Designing a nanobody against NifX, substitution by substitution

The target was NifX, a nitrogen fixation protein from cyanobacteria of the order Nostocales. The site comprised a helix, neighbouring strands and nearby loops, and the binder was a 118-residue nanobody.

Target sequence: MKVAFTTSDGTHIDTHFGVAKEIDVYEVTKDGFNFVETLTFEGDLEEATHEDKITPKMEAILDCKIVYVKAIGKPVGNKLIKQGITLVRAQEYDKIPDILHVLVQSLNGDAPPLLRKALSEENKELVYAYDEE

Starting nanobody: EVQLVESGGGLVQPGGSLRLSCAASDYSFSIDLMGWYRQAPGKGREFVAAIFNSGSTNYADSVKGRFTISRDNSKNTVYLQMNSLRAEDTAVYYCAAVQWAYGPTLYWGQGTQVTVSS

Predicted complex (target, then binder):
Amino acid sequence: MKVAFTTSDGTHIDTHFGVAKEIDVYEVTKDGFNFVETLTFEGDLEEATHEDKITPKMEAILDCKIVYVKAIGKPVGNKLIKQGITLVRAQEYDKIPDILHVLVQSLNGDAPPLLRKALSEENKELVYAYDEE
Amino acid sequence: EVQLVESGGGLVQPGGSLRLSCAASDYSFSIDLMGWYRQAPGKGREFVAAIFNSGSTNYADSVKGRFTISRDNSKNTVYLQMNSLRAEDTAVYYCAAVQWAYGPTLYWGQGTQVTVSS
């Protein structure tokens, strides 16, 4: 399965989805994980207020099952969840290699019920954690 | 937020044994996976053992037959029995927990040092 991370340094999930200039993508299997690519984007800091820089970013990760972010706006987050993406807000201490190792082990056991549901057509009710607006 | 407290680390001679404990608290959903990872100086964190809610277990090849993971569901505590310890088992051992309620949220303990000295 593909897993994406909003990161500026390749180690920490340190950026808001809307302003992220880089998204790292990994392939995760029962046997391990492999780096796939870094997706690059023009961030919102370029002040194209009438230019939609969010839609291309969302479209680039639609094949990912899990997306880790530091933060995300509720409208964009809801759109990703509706596309069947499991959206995770990273903990302060999270590092990408540590998450990847744990995800590999999660695939080596009995599949968690919520992971099976998140991959099905019935995952519309999944709610990500969001910071206070 | 889940909080994890490890204990049981120490100094031991090669061939000796230790038992690590990890207690989980402060959670609103069941913990789907608990496990142990270790980190030696200058190396990345490596998988050691995991136990799932089903009771299924998984081990790294380097520890199979020497280490046993178990849990006490009444206490949300996981144990790692480490037998036939070797110098290469020297590391900081971290407890990890995963909740899948709204996607995989990962929690770590602060770690406990295990030193196997010949």

Numbering runs sequentially along each chain, without an antibody scheme. All structures and outcomes came from computational prediction, and none was confirmed by experiment. Each candidate was compared with the parent sequence, meaning the best design up to that point, and substitutions always refer to the nanobody.

The first candidate changed P to E at position 104 in CDR3. The proline had packed against target I66, V88 and L103, with a backbone hydrogen bond to target Y68. The candidate ranked far lower and was dropped. No reliable binding pose emerged, plausibly because a charged, flexible side chain suited this hydrophobic patch poorly.

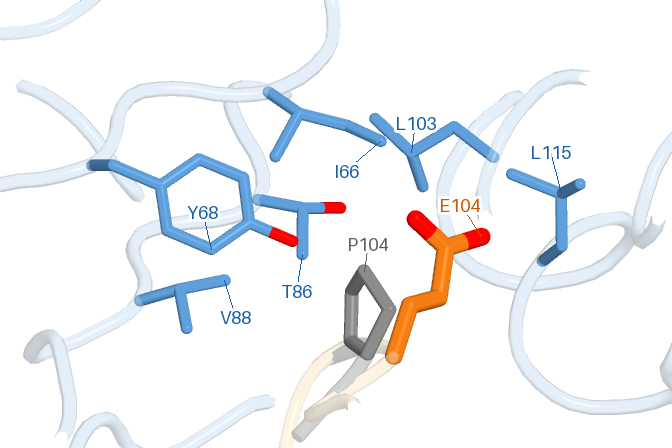
P to E at position 104, overlaid on the parent pose near target I66, Y68, V88 and L103, with the old side chain gray, the new one orange and target residues blue. Here and below, any dashes link polar atoms that lie close in one sampled model; the description keeps to bonds found in a majority of the models.

The next candidate combined S to H at position 54, Y to F at position 102 and T to K at position 105. The old residues had, respectively, hydrogen bonded to target D110, packed against target V127 and rested on target Q91. It came out behind in the prediction. H54 and F102 found no stable partners, K105 only grazed target R89 and Q91, and nanobody L106 lost its backbone hydrogen bond to target Y93. Any of these losses could have contributed.

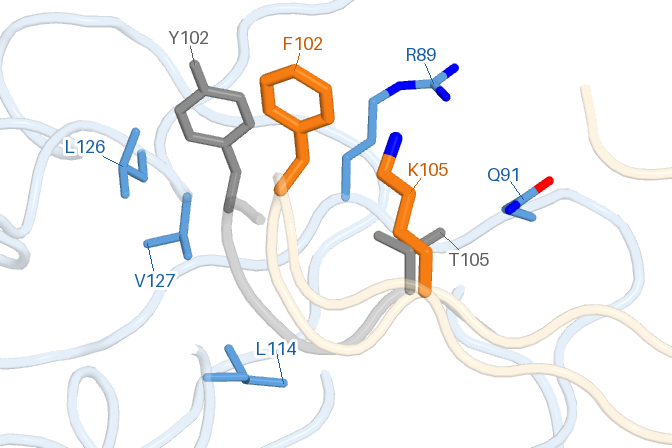
Y to F at position 102 and T to K at position 105, with target R89, Q91 and V127.

Within CDR3, Q to N at position 99 was tried with Y to F at position 102 and P to L at position 104. The glutamine had no regular partner, the tyrosine touched target V127 and the proline occupied the hydrophobic patch. The predicted effect was strongly negative. The complex could not be modelled reliably; losing the proline was a plausible cause, though this candidate did not isolate it.

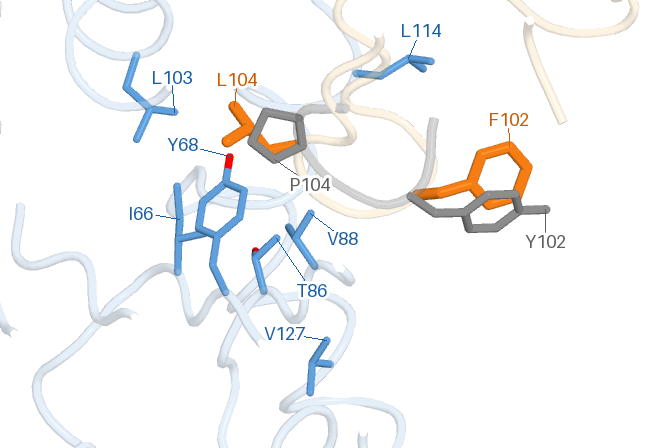
P to L at position 104 and Y to F at position 102, with target I66, Y68, V88, L103 and V127.

Another candidate made S to K at position 54, S to Y at position 56 and A to M at position 101. Both CDR2 serines had hydrogen bonded to target D110, while the alanine made no consistent contact. It ranked lower, and its pose was uncertain. Replacing both small hydroxyl side chains with bulky ones may have spoiled the fit beside that aspartate.

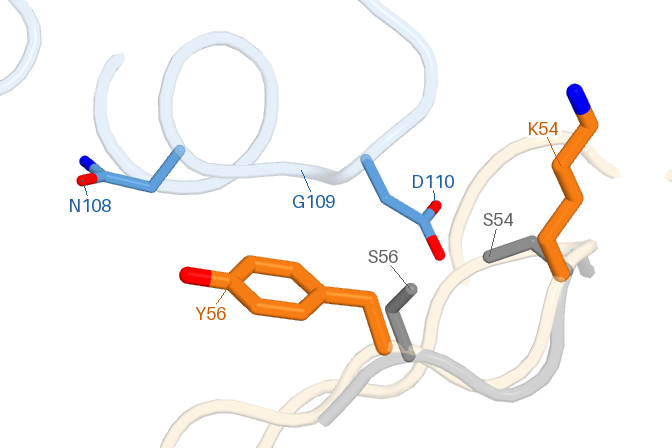
S to Y at position 56 and S to K at position 54, beside target N108, G109 and D110.

Y to M at position 102 then tested the residue lying against target V127 on its own. The ranking was essentially unchanged, so the parent sequence stayed. The methionine made no lasting contact, and nanobody L106 again lost its hydrogen bond to target Y93, suggesting that neither interaction mattered much.

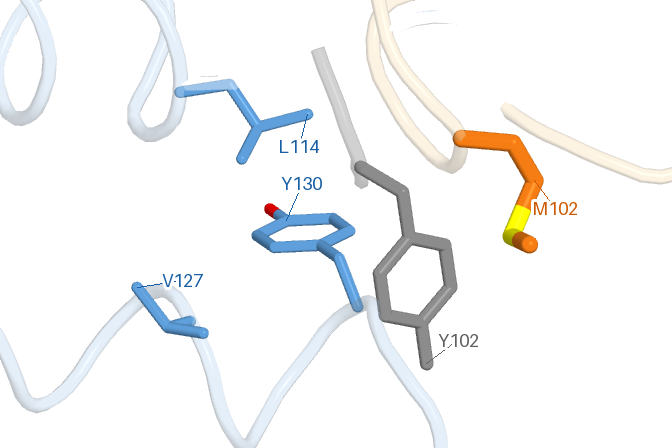
Y to M at position 102, with target L114, V127 and Y130.

W to Y at position 100, G to L at position 103 and P to D at position 104 came together. The tryptophan had packed against target L103, S106 and L114, the glycine had brushed target T86 and V88, and the proline sat in its patch. This candidate came out far behind, with no dependable pose. A smaller ring, added bulk and a charge among hydrophobic residues were all possible causes.

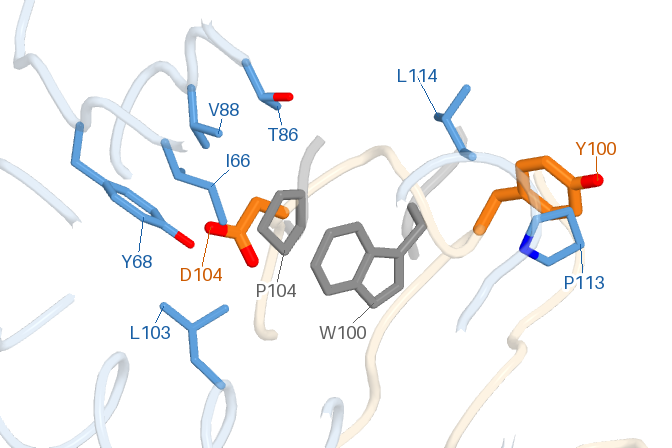
W to Y at position 100 and P to D at position 104, overlaid on the parent pose near target I66, V88, L103 and L114.

S to K at position 56 replaced just one of the serines bonded to target D110. The candidate ranked higher and became the parent sequence. The lysine hydrogen bonded to the backbone of target N108 and packed against target G109. No salt bridge to the aspartate appeared, so the benefit probably came from a longer side chain lying along the loop and reaching its backbone.

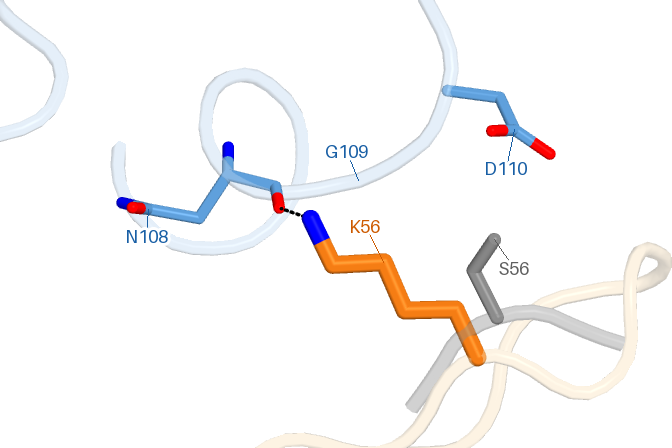
S to K at position 56, with target N108, G109 and D110.

The following candidate carried K to L at position 56, W to F at position 100 and Y to F at position 102. The lysine had held target N108 and G109, the tryptophan had covered target L103, S106, P112 and L114, and the tyrosine had lightly touched target L87 and L114. It ranked much lower and gave no trustworthy pose. Leucine cannot make the lysine's hydrogen bond and phenylalanine covers less surface than tryptophan, but the effects could not be separated.

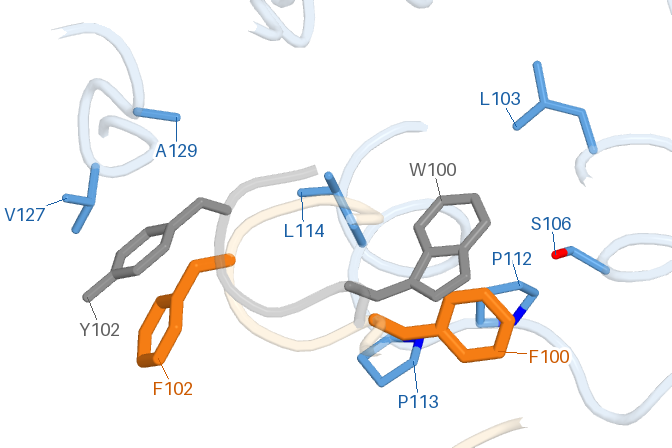
W to F at position 100 and Y to F at position 102, overlaid on the parent pose near target L103, S106, P112 and L114.

G to L at position 103 was tried singly, at a glycine that only skimmed target T86, V88 and L114. The predicted effect was large and negative, and the pose became unreliable. Glycine probably allowed a close approach or a backbone turn that leucine could not, so its sparse contacts had not meant spare room.

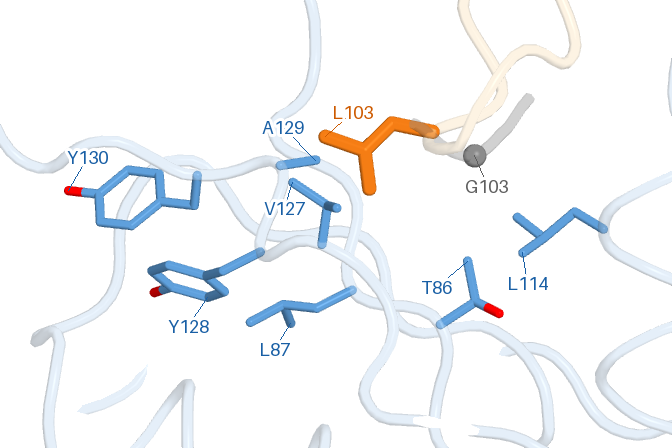
G to L at position 103, overlaid on the parent pose near target T86, L87 and L114.

In CDR2, A to L at position 50 enlarged a residue in marginal contact with target Q105. The candidate came out about level and was not kept. The leucine packed against target Q105, nanobody L33 gained packing on target S106, and nanobody Y37 packed and hydrogen bonded with target H101. However, nanobody F47 lost target Q105 and nanobody L106 lost its bond to target Y93, so gains and losses apparently cancelled.

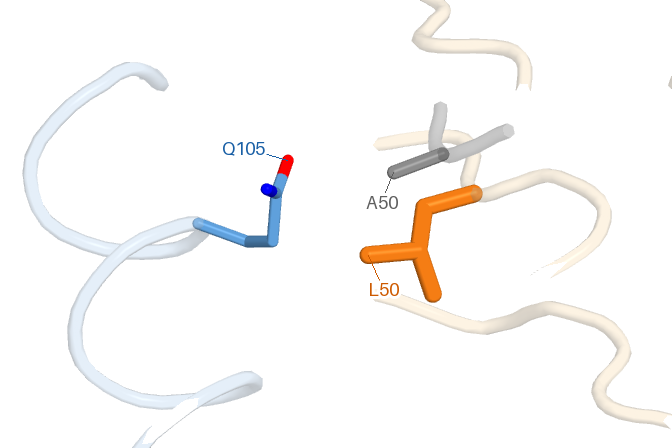
A to L at position 50, beside target Q105.

N to G at position 58 removed a side chain that was then just brushing target Q105 and N108. It ranked lower. The glycine made no persistent contact. Such faint contacts hardly explained the drop, and extra backbone flexibility may have played a part.

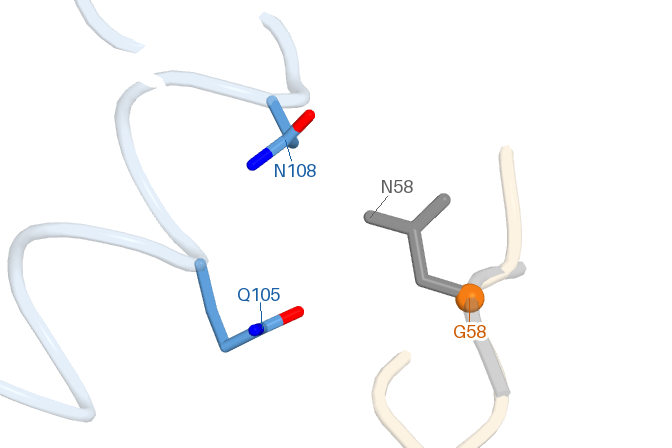
N to G at position 58, with target Q105 and N108.

In CDR1, L to Q at position 33 altered a residue packed against target Q105. This candidate came out ahead in the prediction and was carried forward. The glutamine hydrogen bonded to target S106 and the backbone of target V102, and also packed against that serine. Its amide likely satisfied polar groups on the helix that leucine could only cover.

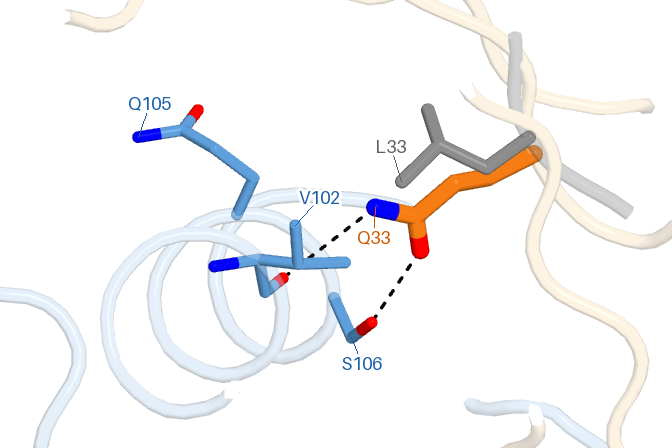
L to Q at position 33, with target V102, Q105 and S106.

Next came Q to L at position 33, P to L at position 104 and T to V at position 105. The glutamine had bonded to the helix, the proline had filled its patch and the threonine had touched target Q91. The candidate ranked far lower, without a credible pose. It undid the previous gain and removed the proline, so the valine's own effect remained unknown.

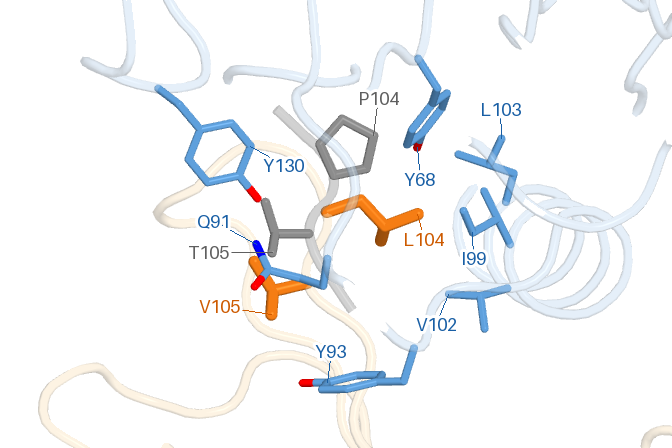
P to L at position 104 and T to V at position 105, with target Y68, Q91 and L103.

F to V at position 29, Q to S at position 99 and L to I at position 106 formed another candidate. Only the leucine had steady contacts, packing against target I99 and V102 and bonding through its backbone to target Y93. The predicted effect was positive, and all three substitutions entered the parent sequence. I106 kept the packing without the hydrogen bond, while V29 and S99 still had no regular partners. Framework R45 regained a salt bridge to target D98 seen in the starting design. A subtle shift in loop shape might have helped, but no single substitution could be credited.

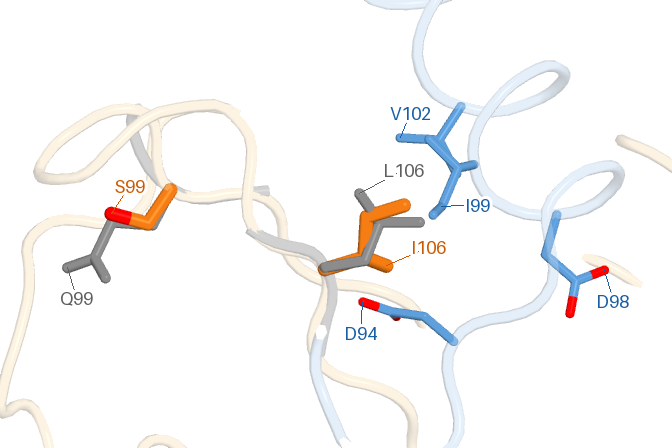
L to I at position 106 and Q to S at position 99, with target D98, I99 and V102.

S to A at position 54 was combined with W to F at position 100 and P to K at position 104. The serine had made side-chain and backbone hydrogen bonds to target D110, the tryptophan now packed against target I66, L103 and L114, and the proline retained its original contacts. The candidate came out far behind. No convincing pose was found, perhaps because the polar and hydrophobic anchors were disturbed together.

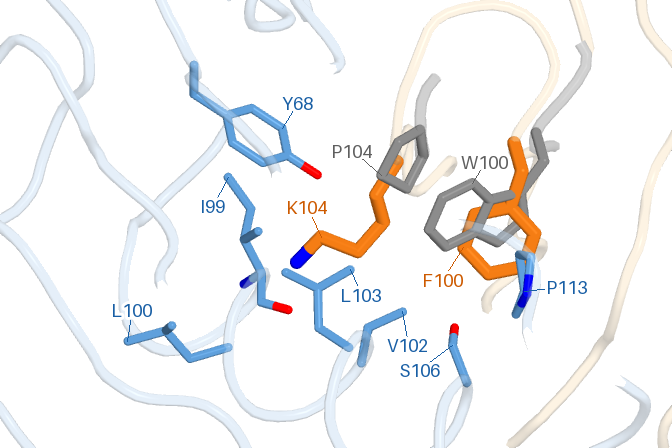
P to K at position 104 and W to F at position 100, overlaid on the parent pose near target Y68, L103 and S106.

P to L at position 104 was also tested alone, replacing the ring that packed against target I66, V88 and L103 and sat beside the backbone bond to target Y68. It ranked far lower. The leucine packed only against target Y68, nanobody Q33 lost its packing on target S106, nanobody W100 lost target I66, and nanobody N53 lost a backbone bond to target D110. Since charged replacements had also fared badly, proline's compact shape and rigid backbone seemed to matter beyond hydrophobicity.

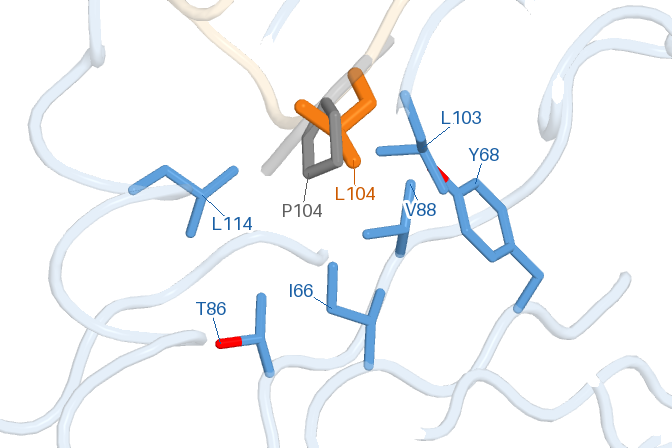
P to L at position 104, with target I66, Y68, V88 and L103.

The best design overall carried F to V at position 29, L to Q at position 33, S to K at position 56, Q to S at position 99 and L to I at position 106. It ranked far higher than the start, with a confidently predicted interface.

Final nanobody: EVQLVESGGGLVQPGGSLRLSCAASDYSVSIDQMGWYRQAPGKGREFVAAIFNSGKTNYADSVKGRFTISRDNSKNTVYLQMNSLRAEDTAVYYCAAVSWAYGPTIYWGQGTQVTVSS

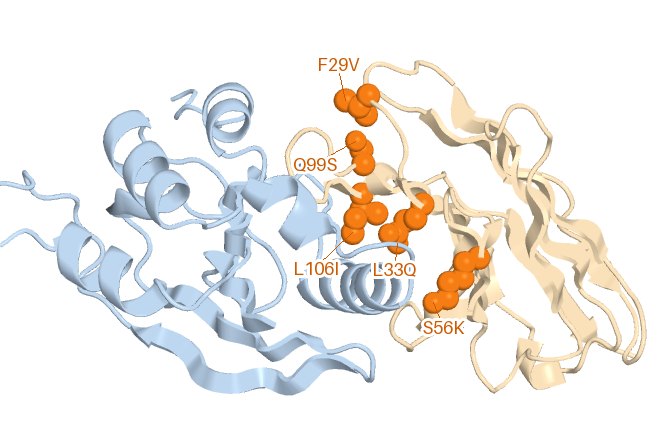
The final complex, with the target pale blue, the nanobody pale orange and side chains that differ from the start as orange spheres.

For this target, the predictions favored keeping glycine and proline at nanobody positions 103 and 104, with the proline against target I66, V88 and L103. Nanobody W100 covered target I66, L103 and L114, and smaller rings there always ranked much lower, though never tested alone. Nanobody Y37, V98, I106 and W108 supplied packing around target V102, F47 and F52 lay against target Q105, and R45 paired with target D98.

On the polar side, the predictions favored hydrogen-bonding side chains: nanobody Q33 for target S106, K56 and N58 for the backbone of target N108, and S54 for target D110, although that serine was only replaced in combinations. Nanobody position 102 tolerated methionine, and position 50 tolerated leucine, neither with any gain. The changes to avoid were added bulk at nanobody position 103, replacing the proline at 104 and trimming position 58 to glycine.